# Fitting a minibinder to a strand and helix of a DUF5615 protein

A cysteine on a beta strand, flanked by two arginines, marked this site on a bacterial DUF5615 domain-containing protein. Beside the strand lay a helical surface with both charged and hydrophobic side chains.

Target sequence: MKFLADMGVSQTVVKTLRDNDYDALHLREQGLQRLAGPLIVEKAIEENRIILTFDLDFADLLAIGSLSLPSVIIFRLQKTNPAFVSARLLSVIEECEQALNRGAIIIIDDSRCRLRRLPLNG

Starting minibinder, 87 residues: MEEEVKRILEELTREKLEEEGIEVSEERFREIVERLIEKAKRPKVLPLEIGEGVLVGYIELDGEELYLFIEIPPEYYEIFEKYAKSQ

Structures and binding effects alike were computed, not measured. Each candidate carried substitutions in the working design, meaning the best binder so far.

## The paired strand and its surroundings

At the start, binder Glu65, Tyr67 and Phe69 formed backbone hydrogen bonds with target Leu115, Cys113 and Ser111, respectively, laying the binder's second strand alongside the target's.

With K39R+E65L, predicted binding came out weaker than for the starting design. Lys39, on the binder's second helix, had formed a salt bridge with target Glu95, and loop residue Glu65 with target Arg117. Arginine kept its position's charge while leucine did not, but the candidate could not be placed reliably, and neither substitution was isolated.

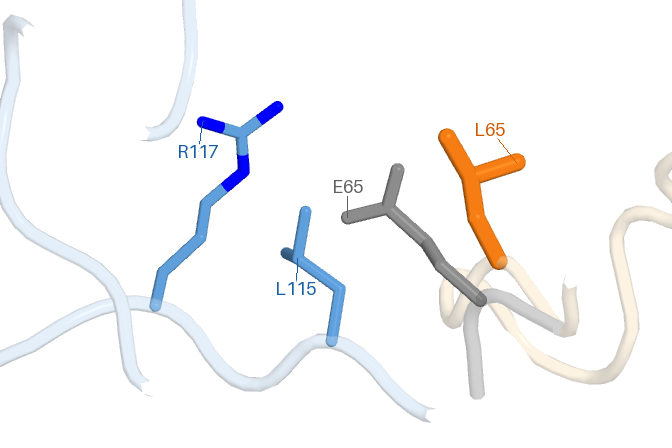
E65L beside target Leu115 and Arg117, with the old side chain in gray, the new one in orange and target residues in blue. These views use one predicted model apiece and draw its polar contacts as dashes; the text follows the consensus of the predictions, so the two can differ.

There was reason to expect that E20Q+E52N+L66S+F69Q made binding weaker. Binder Glu20, on the first helix, had paired with target Arg112, while Phe69 had rested against a patch including target Val92 and Ile108. Charge and hydrophobic surface were removed together, and no dependable binding geometry emerged.

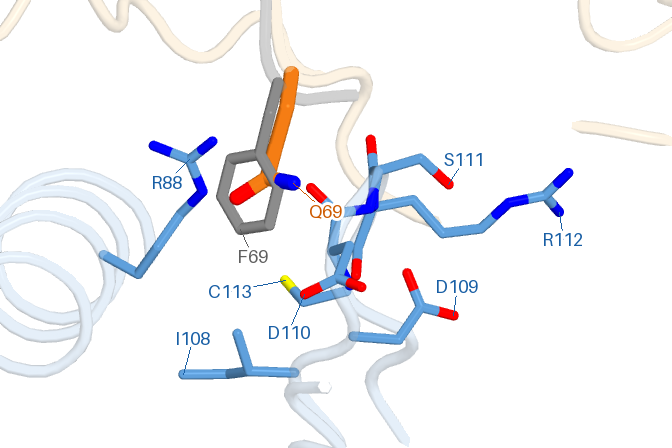
F69Q overlaid on the earlier pose, near target Arg88, Ile108 and Ser111.

Computed binding after E10A+G53P+V56S+L66G was worse than that of the working design. Binder Val56, on the first strand, had touched target Ser91 and Glu95, and Leu66 had leaned on target Arg114. The other replaced residues had no lasting contacts. Lost packing or an altered backbone could have been responsible.

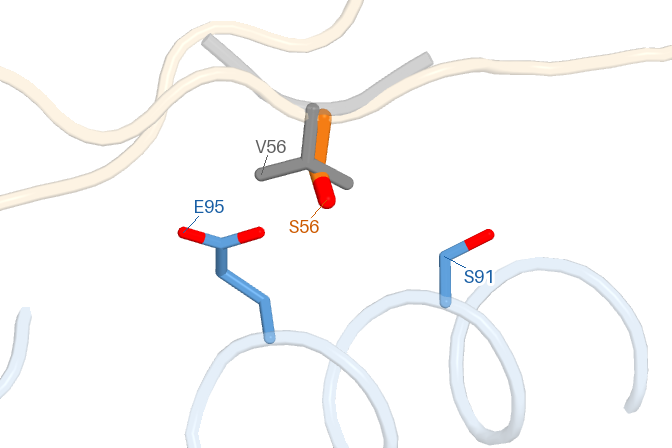
V56S overlaid on the earlier pose, with target Ser91 and Glu95.

My reading of the prediction was that K16G+F69R weakened binding. Binder Lys16, on the first helix, had hydrogen-bonded to the backbone of target Ser111, and glycine left no side chain for that job. Arginine at 69 would also have brought positive charge near target Arg88 and Arg112, a plausible source of repulsion.

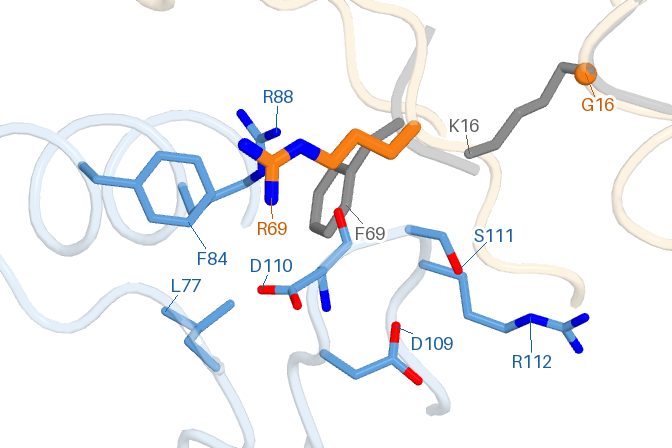
F69R and K16G overlaid on the earlier pose, around target Arg88, Ser111 and Arg112.

All told, the V56S+F69S candidate was predicted to bind far more weakly. Both binder residues had presented hydrophobic surface to the target's helical face. Small, polar serines probably left that face poorly covered, though their separate costs were unknown.

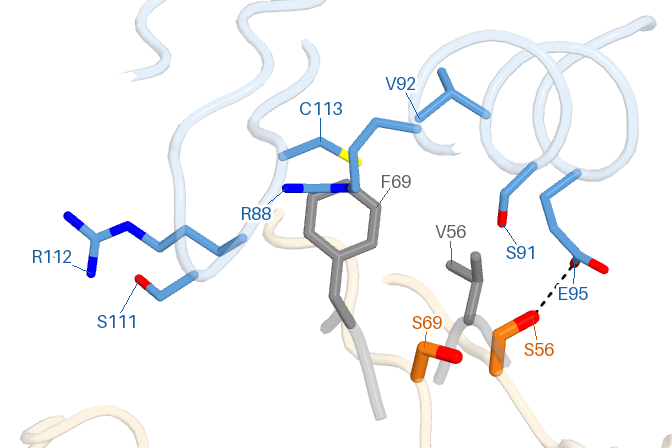
F69S and V56S with target Arg88, Ser91, Val92 and Glu95.

For K16N+E52Q+L66K+Y67H, the computed verdict was strongly detrimental. Binder Tyr67 had nestled among target Glu95, Cys96, Cys113 and Leu115. Histidine offered a smaller, more polar ring, and lysine at 66 put positive charge where leucine had met target Arg114. Either could have hurt, as could the accompanying substitutions.

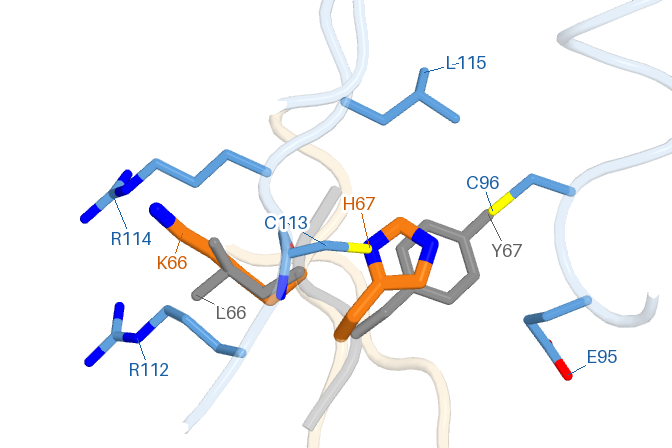
Y67H and L66K overlaid on the earlier pose, with target Cys96, Cys113 and Arg114.

## The charged rim

With E65V alone, modelled binding came out weaker. Binder Glu65 had lain against target Leu115 and paired with target Arg117. Valine removed the charge, but its branching close to the backbone may also have suited this loop poorly. The predicted complex was too uncertain to separate those explanations.

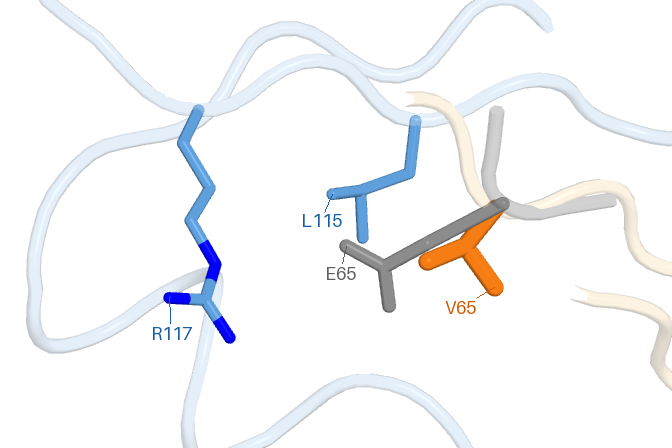
E65V beside target Leu115 and Arg117.

There was reason to expect that R35K made binding neither stronger nor weaker. The binder's second helix lost its salt bridge from position 35 to target Glu95, while binder Leu68 gained contact with target Arg112. That bridge seemed dispensable or readily offset, and the substitution was not kept.

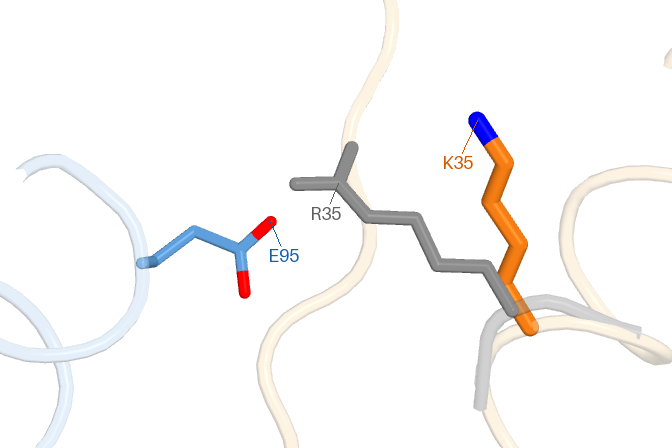
R35K with target Glu95.

Predicted binding after K6E+K16E+K39S+P74E was worse than that of the working design. Binder Lys16 had engaged target Ser111, and Lys39 target Glu95, whereas positions 6 and 74 had no persistent contacts. Every substitution made the binder more negative, which may have been unwelcome near the site's acidic residues.

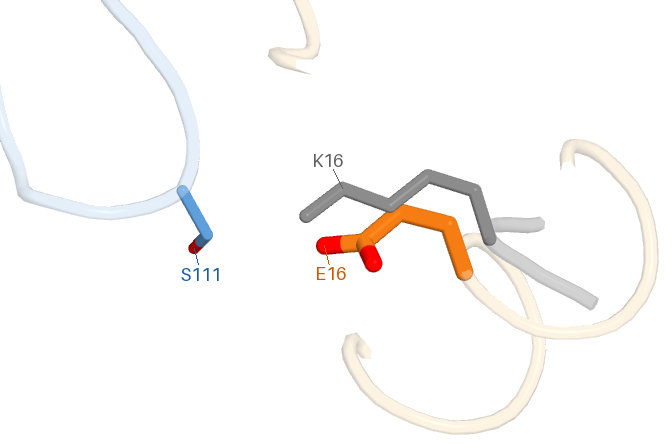
K16E with target Ser111.

## Along the second strand

My expectation from the modelling was that V45N+V56S+E65G+Y67F weakened binding. Binder Val45 had touched target Glu94, and Val56 target Ser91 and Glu95; both became polar. Position 65 lost its side chain and position 67 its hydroxyl. Without a trustworthy pose, the loss could not be assigned to any one of them.

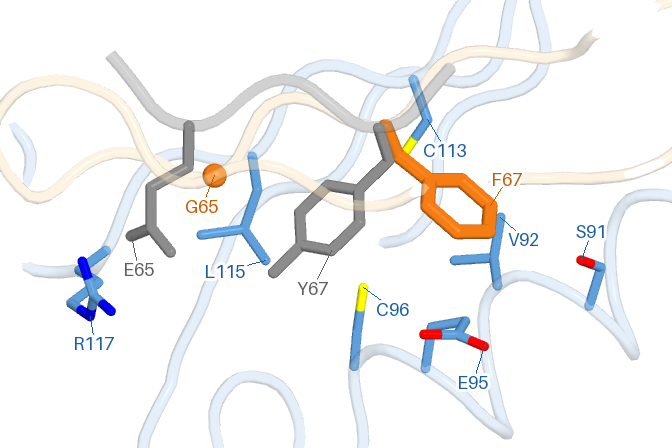
Y67F and E65G with target Glu95, Cys113, Leu115 and Arg117.

All told, the L66P candidate was expected to bind far more weakly. Binder Leu66 had contacted target Arg114 and sat between residues that bonded to the target's backbone. Proline lacks an amide hydrogen and restricts backbone angles, so it probably distorted the start of the strand.

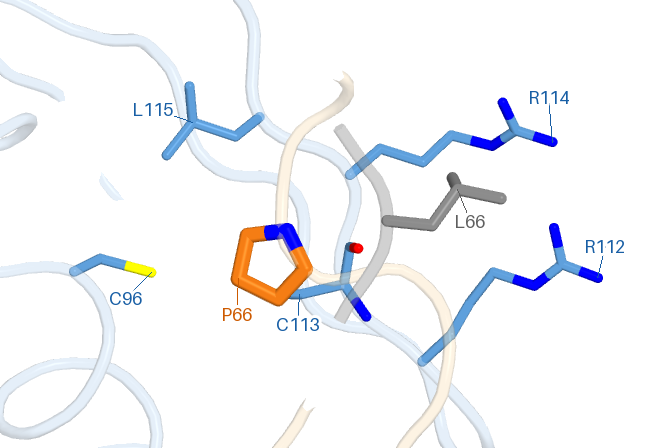
L66P overlaid on the earlier pose, beside target Cys113, Arg114 and Leu115.

For F69Q alone, the predicted verdict was strongly detrimental. Binder Phe69 had fitted against target Arg88, Val92, Ile108, Ser111 and Arg112. Glutamine could in principle keep the backbone hydrogen bond, which pointed to the large hydrophobic ring as the missing ingredient. The contacts did not explain why the earlier combination containing F69Q suffered less.

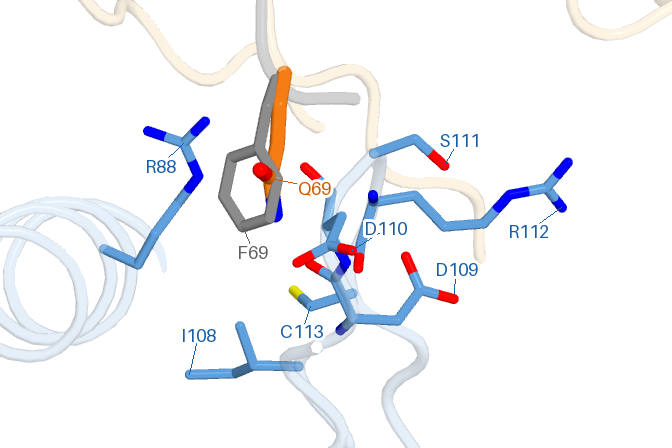
F69Q superimposed on the earlier pose, with target Arg88, Ile108, Ser111 and Arg112.

With E65T, computed binding came out weaker. Like valine, threonine could not replace the salt bridge to target Arg117, and it also branches at the beta carbon. Similar outcomes for a polar and a nonpolar residue suggested that their shared shape might be a problem.

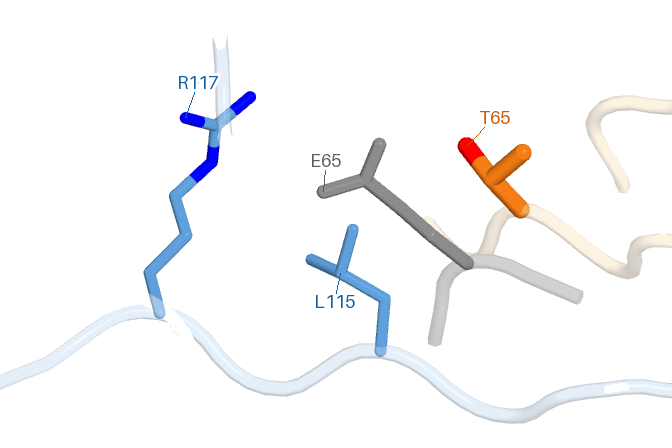
E65T beside target Leu115 and Arg117.

There was reason to expect that L66N made binding stronger. Where leucine had rested on target Arg114, asparagine touched target Arg112 and hydrogen-bonded to it, and binder Leu68 also gained contact with that arginine. An amide oxygen is a natural partner for arginine, which plausibly explained the gain. This candidate replaced the starting sequence as the working design.

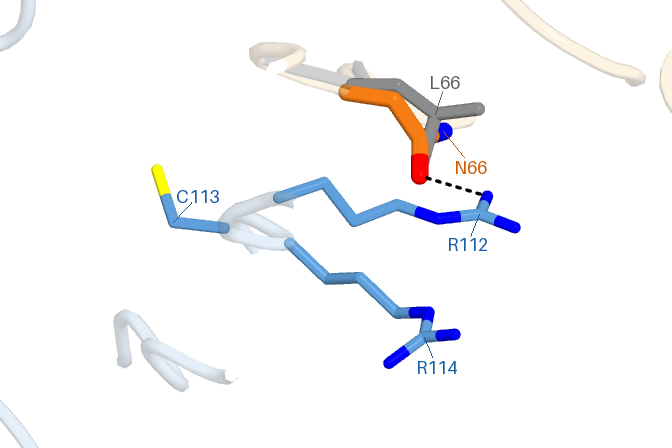
L66N with target Arg112, Cys113 and Arg114.

## The sheet and loops facing the helical surface

Modelled binding after K44R was on par with that of the working design. Binder Lys44, in a loop, had only grazed target Glu94, and arginine found no lasting partner. A new salt bridge between binder Glu52 and target Lys79 brought no evident benefit, so the candidate was set aside.

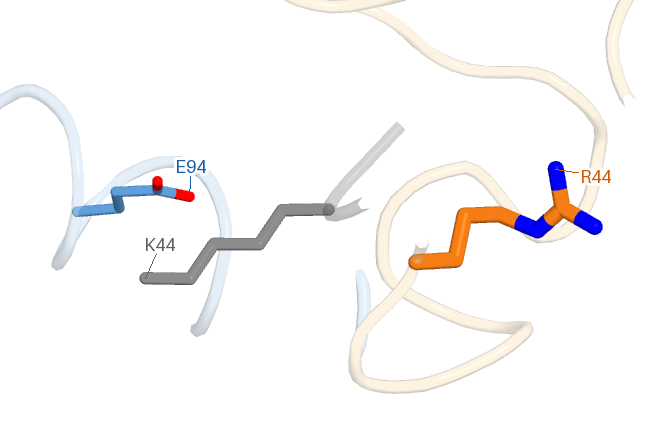
K44R with target Glu94.

My reading of the prediction was that K44R+G57L+Y58V+E65G strengthened binding greatly. Binder Arg44 now hydrogen-bonded to target Tyr22 and lay against target Glu94. On the binder's first strand, Val58 reached target Ser91 and Glu95, which tyrosine had not steadily done, while Leu57 made no regular contact. Gly65 gave up glutamate's packing and salt bridge but kept the backbone bond to target Leu115.

Elsewhere, binder Lys16, Glu20 and Ile22 gained contacts around target Ser111 and Arg112. Binder Asn66 lost its hydrogen bond, and Glu52 and Val56 lost some packing. The binder may have settled differently as a whole, so no single substitution earned the credit. All four were carried forward.

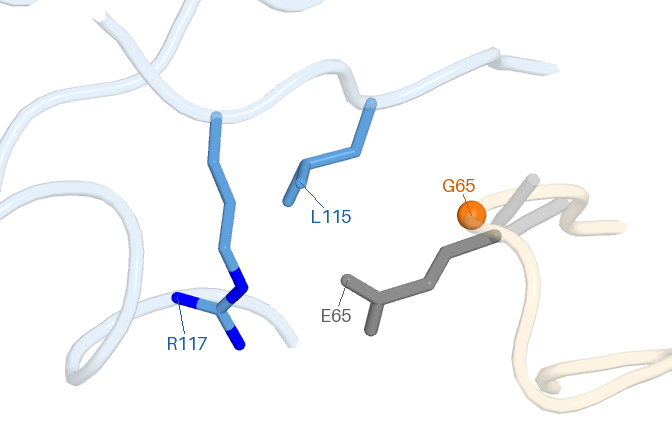
E65G beside target Leu115 and Arg117.

All told, the L68T candidate was predicted to bind far more weakly. Binder Leu68, on the second strand, had only brushed target Ser111 and Arg112, so its contacts did not explain a loss this large. It may have supported the binder's own fold between Tyr67 and Phe69, and it stayed in the working design.

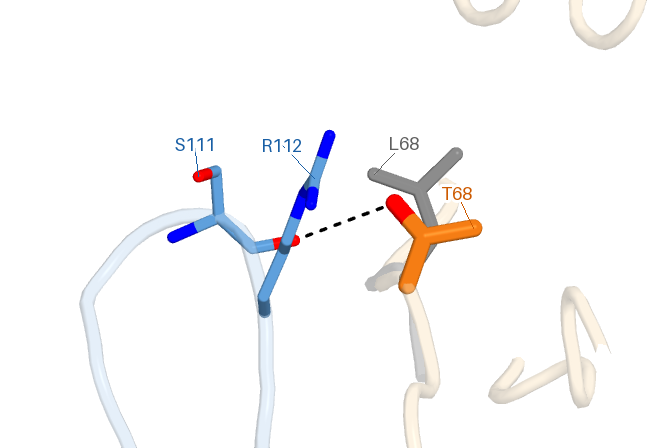
L68T with target Ser111 and Arg112.

For P47G+E71D, the computed verdict was beneficial. Binder Asp71, on the second strand, kept the salt bridge to target Arg88 with a shorter side chain. Loop position 47 had no stable target contact before or after, but nearby binder Ile50 now reached target Leu90. A freer loop or a less mobile salt bridge could have helped, and both substitutions were kept.

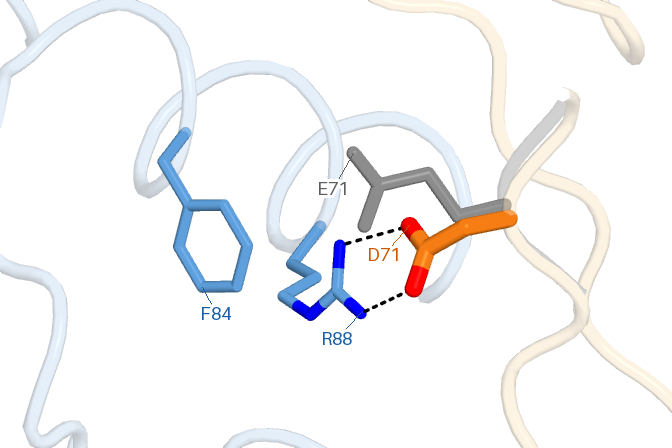
E71D with target Phe84 and Arg88.

With R44M+E49K, predicted binding came out weaker than for the working design. Binder Arg44 had hydrogen-bonded to target Tyr22 and the backbone of target Asn20, and formed a salt bridge with target Glu94. Methionine kept none of this. Binder Glu49 had only skimmed target Asn20, and lysine found no partner. Losing arginine seemed the likelier cause, although it was not tested separately.

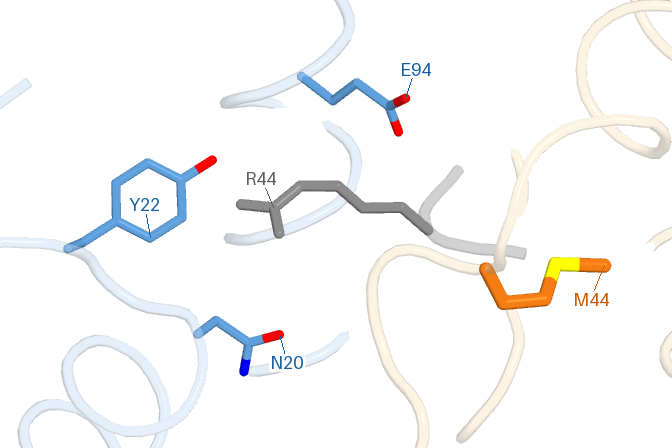
R44M with target Asn20, Tyr22 and Glu94.

## The interface as a whole

The best design carried K44R+P47G+G57L+Y58V+E65G+L66N+E71D. It was predicted to bind far more strongly than the start, with a confidently modelled interface.

Final sequence: MEEEVKRILEELTREKLEEEGIEVSEERFREIVERLIEKAKRPRVLGLEIGEGVLVLVIELDGEGNYLFIDIPPEYYEIFEKYAKSQ

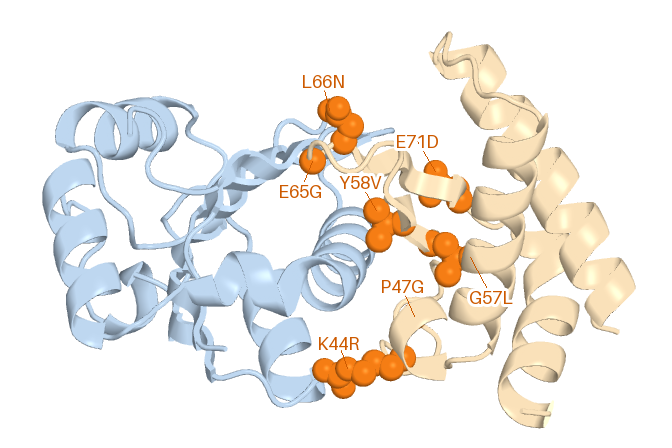
The final complex, with the target in pale blue, the binder in pale orange and side chains that differ from the start as orange spheres.

The predictions favored a binder strand paired with the backbone of target Ser111, Cys113 and Leu115, carrying aromatic side chains at binder positions 67 and 69. The evidence was direct for Phe69, whereas Tyr67 was only changed in combinations. Between and beside them, the binder fared better with leucine than threonine at 68, and with asparagine than leucine at 66. Glycine at 65 was compatible with the best interface.

Around that core, the favored design laid binder Ile50, Val54, Val56 and Val58 along the target's helical face. It also matched the rim's charges: binder Glu20 and Asp71 met target Arg112 and Arg88, binder Lys39 met target Glu95, and binder Arg42 and Arg44 met target Glu94. The predictions disfavored polar replacements for the binder's Phe69, proline at 66, valine or threonine at 65, and combinations that made Val56 polar or removed the positive charge at 16, 39 or 44.